# Side-chain recognition between a minibinder and a Sukkupivirus helix-turn-helix protein

The target was a helix-turn-helix DNA binding domain protein from Sukkupivirus: MSERAEEVRVSDAKILASVGMARVVLSVEEMWVIHGLLEQFREQRGALGDITDKGVNLAALQGRVYNMIERMEW

The starting design was a minibinder of 73 residues: MTISLLEFARDFLDAIEEAGPFDNPAVDRAHERYLEVTREASEEADGGLVPVETARRLRAAFDEFVRELQRAA

The two are predicted to dock like this:
């Protein structure tokens, strides 16, 4: 019974690998680059504020990036 | 915890669209490429996974776009 379940799990893993699937992730250094770009965008906007016409809050997004970097470094 | 580039890309792309136009052909081409590859990746995604070929294109398009933004800034 447990061997049949393991064989199914191994078969599923082989199927996923056979279809060539991957996950694209960001490195800590890439996240720091993005953090810096967001800072530059905020400086360029100046009096226009941090909230874009589409409702993106640049300061909040930059804060999310910082929090993600902290979790990645742990 | 890892950060999926695909999930992050939407918020980043929205922010960039509001910050530009950049009036820079290299930035514009890289931006269009990144948008196209991101759309393709979103259609093919399964539980945060994409085909390896799509992942390579997404990685390359993102790297080029970020590099061109840094040059223009």
């Amino acid at each position: 019974m447990s061997e049949r379940a393991e064989e199914v799990r191994v078969s599923d893993a082989k199927i996923l690998a056979s279809v060539g699937m991957a996950r694209v992730v960001l490195s800590v250094e890439e996240m720091w680059v993005i953090h810096g770009l967001l800072e530059q965008f905020r400086e360029q906007r100046g009096a226009l504020g941090d909230i874009t016409d589409k409702g993106v809050n640049l300061a909040a997004l930059q804060g999310r990036v910082y929090n993600m970097i902290e979790r990645m470094e742990w | 915890m890892t950060i999926s580039l695909l999930e992050f890309a939407r918020d980043f792309l929205d922010a960039i669209e509001e910050a530009g136009p950049f009036d820079n052909p290299a930035v514009d081409r890289a931006h269009e490429r990144y948008l196209e590859v991101t759309r393709e990746a979103s259609e093919e995604a399964d539980g945060g996974l994409v085909p390896v070929e799509t992942a390579r294109r997404l990685r390359a398009a993102f790297d080029e776009f970020v590099r061109e933004l840094q040059r223009a800034a």

The site on the target included a loop and short strand from Gly20 to Ser27, together with helical surfaces bearing nonpolar residues such as Leu16, Ile34, Phe41, Leu61 and Met68. Charged residues, including Glu30, Arg64 and Arg71, lay among them.

All structures and effects described here are a structural model's predictions, plausible but untested by experiment. Each variant carried mutations in the binder and was compared with the baseline, the best design up to that point.

## 1. Positions 5, 18 and 73

Mutating Leu5 to Tyr, Glu18 to Gln and Ala73 to Glu was predicted to leave binding about the same. Position 5 lay in the binder's first helix and the others in loops. Neither the starting design nor the variant could be placed reliably on the target, so no contacts could be compared. The starting design remained the baseline.

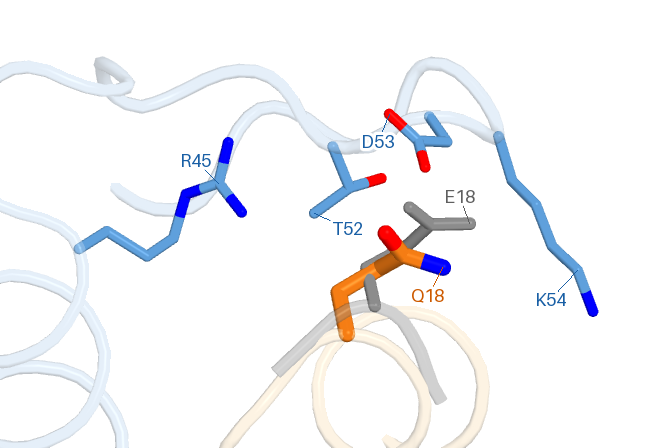
Glu18 to Gln, with the old side chain in gray, the new one in orange and target residues Arg45, Thr52, Asp53 and Lys54 in blue. In every panel, a dashed line is a polar contact in that particular model; the text counts only contacts that most of the models share.

## 2. Positions 50 and 62

Val50 to Thr, in a loop, and Phe62 to Leu, in the third helix, made no appreciable difference to predicted binding. The binder still lacked a settled position, and neither mutation was kept.

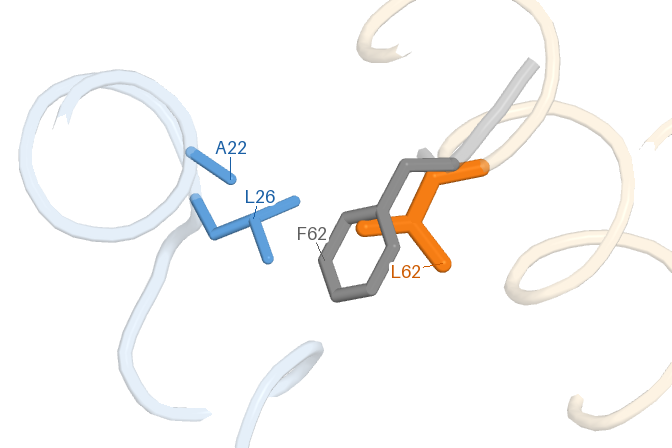
Phe62 to Leu, overlaid beside target Ala22 and Leu26.

## 3. Positions 15, 47 and 70

The loop mutations Ala15 to Leu and Gly47 to Gln, with Gln70 to Leu in the third helix, were predicted to weaken binding. With placement still uncertain, no contact could explain the decline. The variant was dropped.

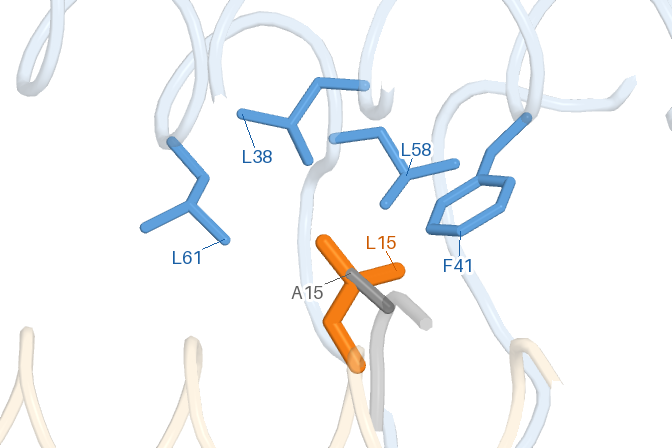
Ala15 to Leu, overlaid beside target Leu38, Phe41, Leu58 and Leu61.

## 4. Positions 5, 8 and 19

A variant combining Leu5 to Val, Phe8 to His and Ala19 to Glu was predicted to weaken binding. It reduced the nonpolar surface of the first helix and added charge to a loop, but gave no dependable complex to interpret. The baseline stood.

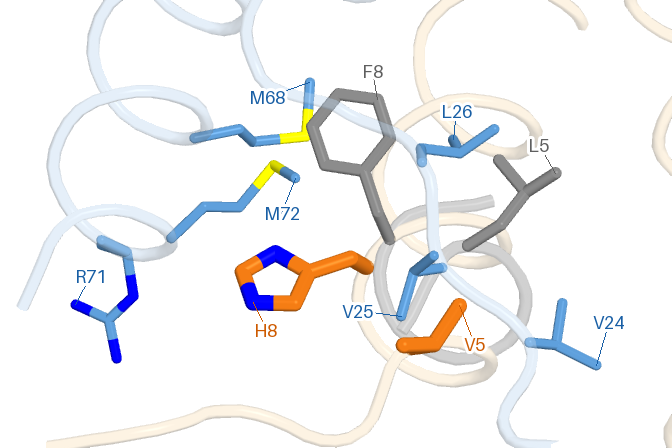
Leu5 to Val and Phe8 to His, overlaid beside target Val24, Leu26, Met68 and Met72.

## 5. Positions 15, 19 and 48

Three loop mutations, Ala15 to Gly, Ala19 to Val and Gly48 to Asp, were predicted to strengthen binding greatly. The binder now took up a defined position, although Gly15 made no consistent contact, Val19 only grazed target Lys54, and Asp48 brushed target Ala22 and Arg23.

Such light contacts did not explain the gain. Moving glycines changes where a backbone can bend, so the loops may have let other residues fit better. This variant became the baseline.

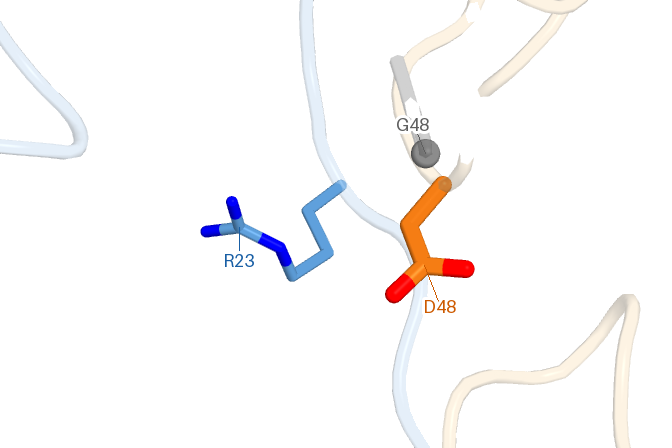
Gly48 to Asp, overlaid beside target Arg23.

## 6. Positions 12, 22 and 52

Together, Phe12 to Gln, Phe22 to Ile and Val52 to Leu were predicted to weaken binding. In the first helix, Gln12 retained target Leu61 but lost Val65 and a backbone hydrogen bond to Arg64. Loop residue Ile22 kept target Phe41 and Leu58 but no longer reached Leu61, while Leu52, in the third helix, lost target Met21.

The two aromatic rings probably covered this nonpolar surface better than their smaller replacements. The mutations were discarded.

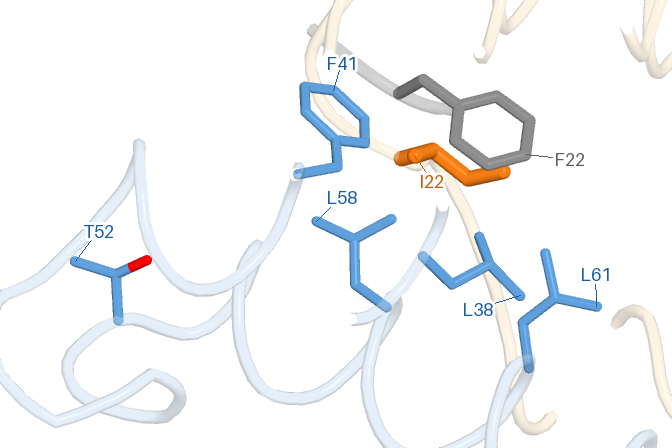
Phe22 to Ile, with target Leu38, Phe41, Leu58 and Leu61.

## 7. Positions 48, 50 and 62

Changing Asp48 to Glu, Val50 to Ile and Phe62 to Leu weakened predicted binding. Glu48 gained a salt bridge with target Arg23, and Ile50 reached target Val24. However, Leu62 only skimmed target Leu26 and Ile34, where the phenylalanine had rested, and binder residues 11 and 12 lost their backbone hydrogen bonds to target Arg64.

The losses apparently outweighed the gains, and the baseline was retained. Leu62 may have been tolerated in variant 2 because there was no settled interface to disturb.

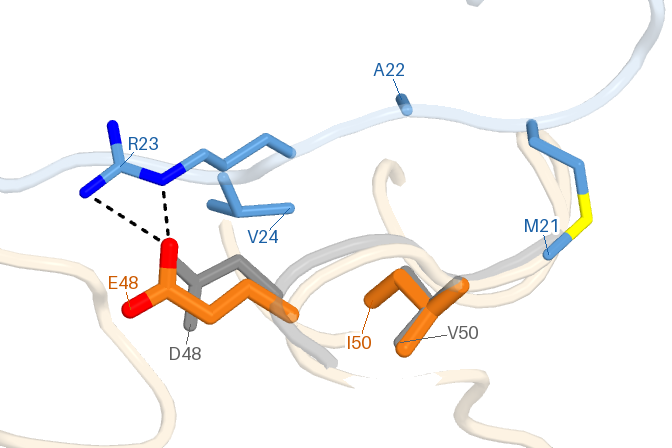
Val50 to Ile and Asp48 to Glu, with target Met21 through Val24.

## 8. Positions 1, 14 and 50

Met1 to Lys, Asp14 to Tyr and Val50 to Leu, all in loops, were predicted to weaken binding. Lys1 exchanged packing and backbone pairing with target Val28 for a hydrogen bond to the backbone of target Met72. Leu50 preserved the backbone pairing with target Ala22.

Tyr14 made no lasting contact, and the backbones of binder residues 11, 12 and 14 all released target Arg64, a plausible source of the decline. Nothing was carried forward.

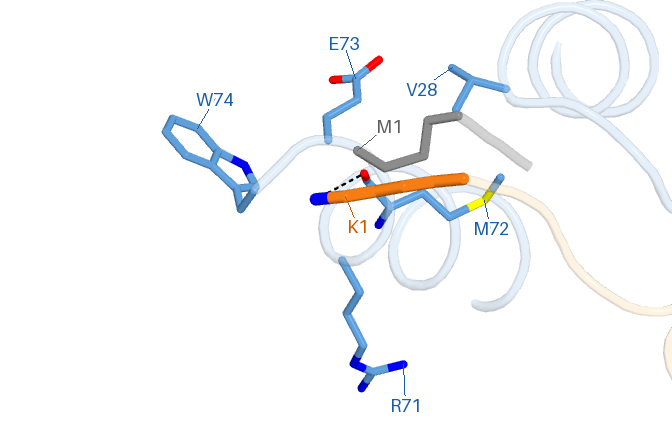
Met1 to Lys, with target Val28 and Arg71 through Trp74.

## 9. Positions 49, 58 and 70

With Leu49 to Arg, Leu58 to Lys and Gln70 to Leu, binding was predicted to weaken sharply. In the baseline, loop residue Leu49 lay against target Leu16 and Arg23, while Leu58 and Gln70 in the third helix met target Val24 and Leu37, respectively.

The variant had no reliable placement and was set aside. Positive charges probably suited these packing positions poorly, especially next to target Arg23.

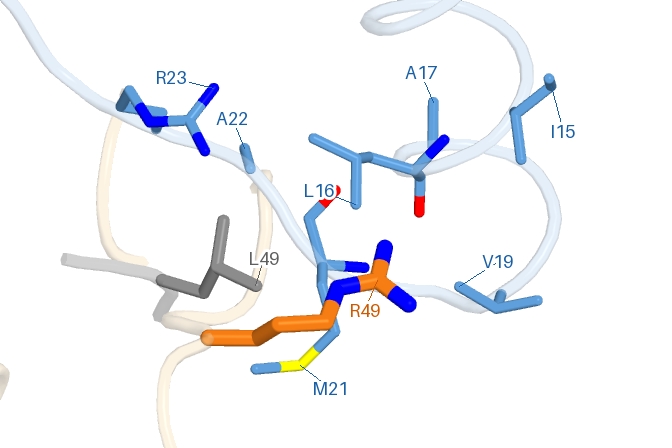
Leu49 to Arg, overlaid beside target Leu16, Met21, Ala22 and Arg23.

## 10. Positions 49, 66 and 69

Leu49 to Glu, Val66 to Glu and Leu69 to Tyr were predicted to weaken binding severely. In the third helix, Leu69 had nestled against target Leu37, Leu38 and Phe41, with Val66 at the fringe of target Ile34 and Leu37.

The defined interface disappeared, perhaps because carboxylates and a hydroxyl group are costly to strip of water against nonpolar partners. The baseline was unchanged.

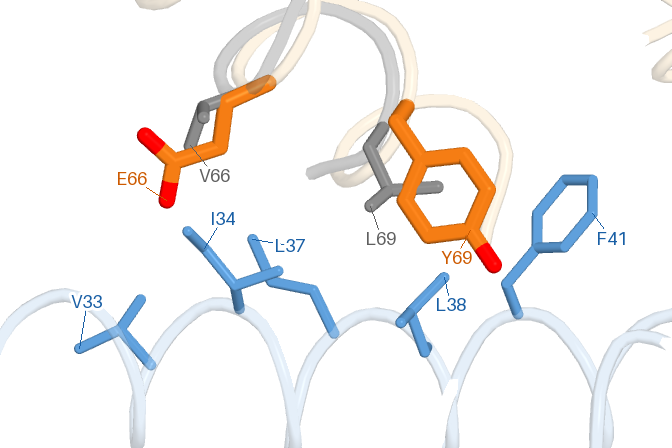
Leu69 to Tyr and Val66 to Glu, overlaid beside target Ile34, Leu37, Leu38 and Phe41.

## 11. Positions 11, 16 and 49

Asp11 to Glu, Ile16 to Leu and Leu49 to Trp were predicted to strengthen binding. In the first helix, Glu11 preserved the contacts with target Arg64 and Met68 and the salt bridge to Arg71. Binder Leu16, in a loop, still met target Val56 and Leu61.

Trp49 gave up target Leu16 but spread across Met21, Ala22 and Arg23. Its broad ring was a likely contributor, although it was not tested alone. All three mutations entered the baseline.

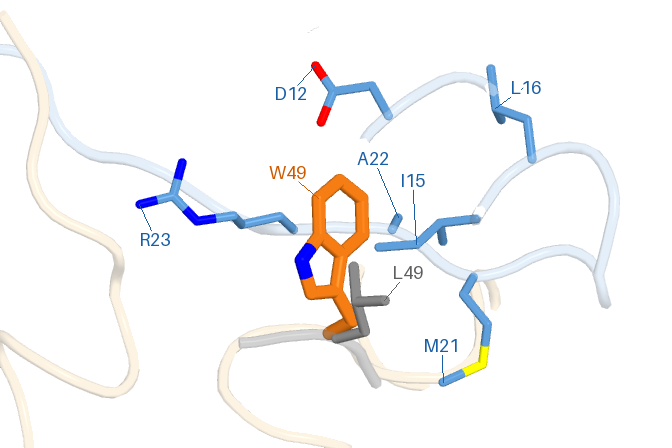
Leu49 to Trp, with target Leu16, Met21, Ala22 and Arg23.

## 12. Positions 4, 50 and 55

Combining Ser4 to Pro, Val50 to Asp and Ala55 to Leu was predicted to weaken binding greatly. Ser4, in the binder's strand, had touched target Arg23, and Val50 had paired with the backbone of target Ala22. Ala55, in the third helix, had lightly contacted target Ala22 and Val24.

No dependable complex remained, and the variant was dropped. Proline may have distorted the strand, aspartate may have resisted burial, or leucine may have crowded the target loop.

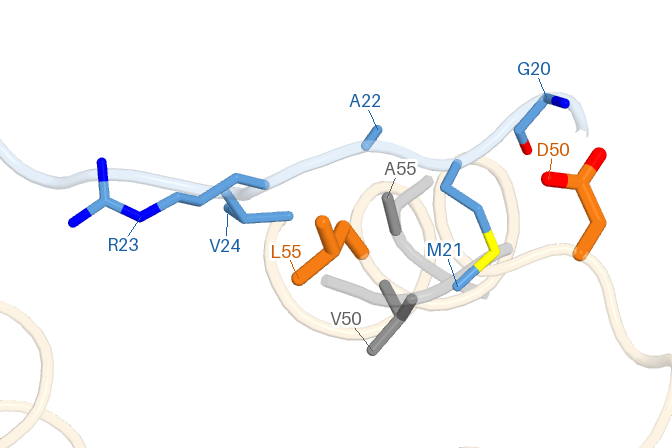
Ala55 to Leu and Val50 to Asp, overlaid beside target Gly20 through Val24.

## 13. Positions 49 and 59

Trp49 to Glu with Arg59 to Leu produced a large drop in predicted binding. Glu49 kept target Met21 and Ala22 but lost Arg23, despite their opposite charges. From the third helix, Arg59 had touched target Val24, hydrogen-bonded to the Val25 backbone and formed a salt bridge with Glu30.

Leucine could supply neither polar interaction and instead met target Ala13 and Ile15, suggesting that the binder had shifted. Neither mutation was kept.

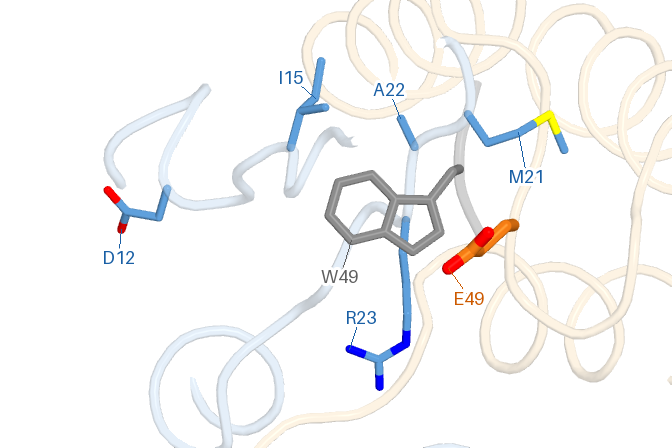
Trp49 to Glu, with target Asp12, Ile15 and Met21 through Arg23.

## 14. Positions 55 and 62

The pair Ala55 to Leu and Phe62 to Arg was predicted to weaken binding drastically. The binder lost its defined position, possibly because a charge replaced the ring lying against target Leu26 and Ile34. Added bulk at position 55, shared with variant 12, could also have been responsible. The baseline stood.

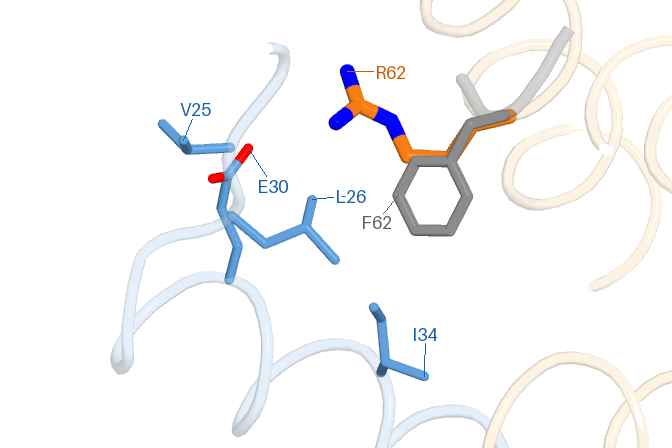
Phe62 to Arg, overlaid beside target Val25, Leu26, Glu30 and Ile34.

## 15. Positions 48, 55 and 58

After Asp48 to Glu, Ala55 to Pro and Leu58 to Val, predicted binding was far weaker. In the baseline, Asp48 by now formed a salt bridge with target Arg23, and Leu58 leaned on target Val24.

The variant could not be placed with confidence and was discarded. Glutamate conserved the charge, so a likelier cause was disturbance of the third helix by proline and the shorter, branched valine.

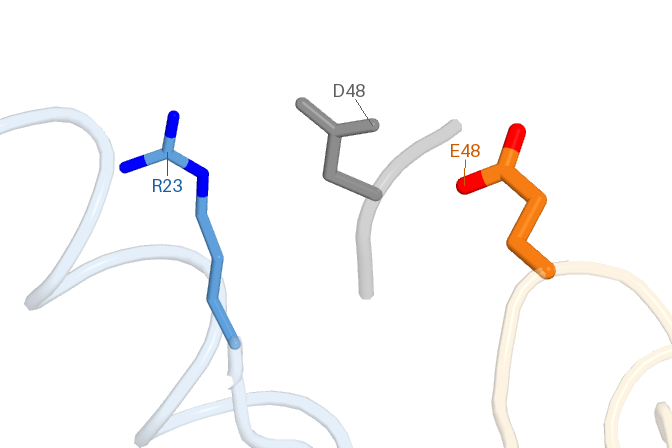
Asp48 to Glu, overlaid beside target Arg23.

## 16. Positions 1 and 46

Met1 to Ser and Asp46 to Ile were predicted to strengthen binding. Ser1 gave up backbone pairing with target Val28 and packing against Met72, and hydrogen-bonded to the Met72 backbone instead. Loop residue Asp46 had lacked a steady partner, whereas Ile46 settled against target Leu16 and Met21. Binder Trp49 also gained target Ala13 and Ala17.

An enlarged nonpolar patch plausibly explained the gain, though neither mutation was isolated. Both were kept.

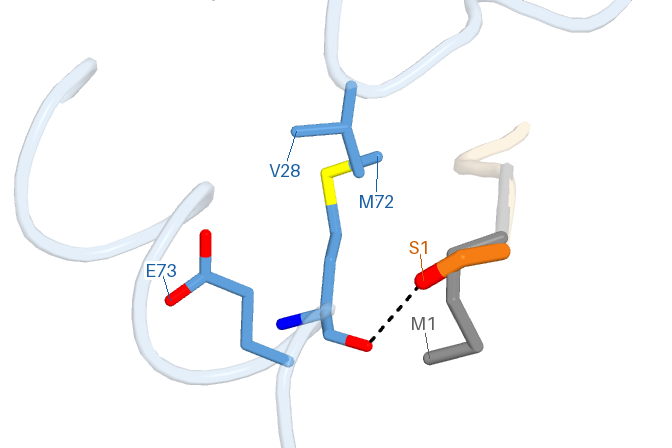
Met1 to Ser, with target Val28, Met72 and Glu73.

## The resulting design and the target's preferences

Variant 16 was the best overall, with far stronger predicted binding than the starting design. It carried Met1 to Ser, Asp11 to Glu, Ala15 to Gly, Ile16 to Leu, Ala19 to Val, Asp46 to Ile, Gly48 to Asp and Leu49 to Trp.

Its sequence was: STISLLEFAREFLDGLEEVGPFDNPAVDRAHERYLEVTREASEEAIGDWVPVETARRLRAAFDEFVRELQRAA

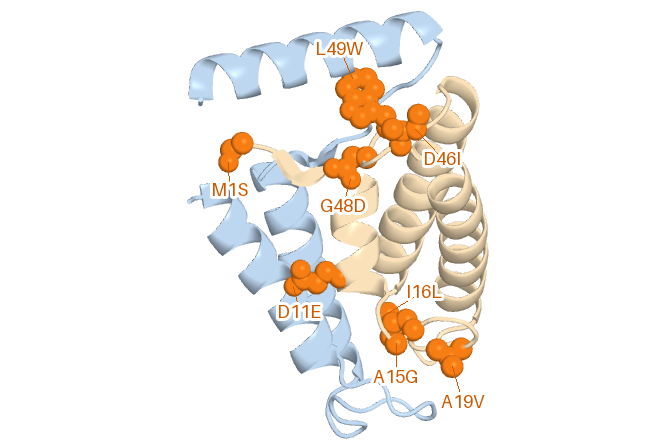
The final complex, with the target in pale blue, the binder in pale orange and side chains that differ from the start as orange spheres.

The predictions favored a binder that paired its backbone with the target's loop and strand: binder positions 3, 5, 50 and 52 bonded to target Leu26, Val24, Ala22 and Gly20, respectively. Around this framework they favored broad nonpolar coverage. Binder Phe8 and Phe62 covered target Leu26 and Ile34, binder Phe12, Leu16 and Phe22 surrounded target Leu61, and binder Leu69 met target Leu37 and Phe41. Binder Ile46 and Trp49 covered the patch around target Leu16 and Met21.

Favored charges had specific partners, with binder Glu11, Asp23, Asp48 and Arg59 facing target Arg71, Arg45, Arg23 and Glu30, respectively. The binder backbone at positions 11, 12 and 14 held target Arg64, and loss of those bonds repeatedly accompanied weaker predicted binding.

Because mutations always came in groups, the cautions remained inferences. The predictions disfavored charge at binder packing positions 49, 58 and 62, smaller replacements for the rings at 12, 22 and 62, polar groups at 66 and 69, proline in the strand or third helix, and added bulk at Ala55.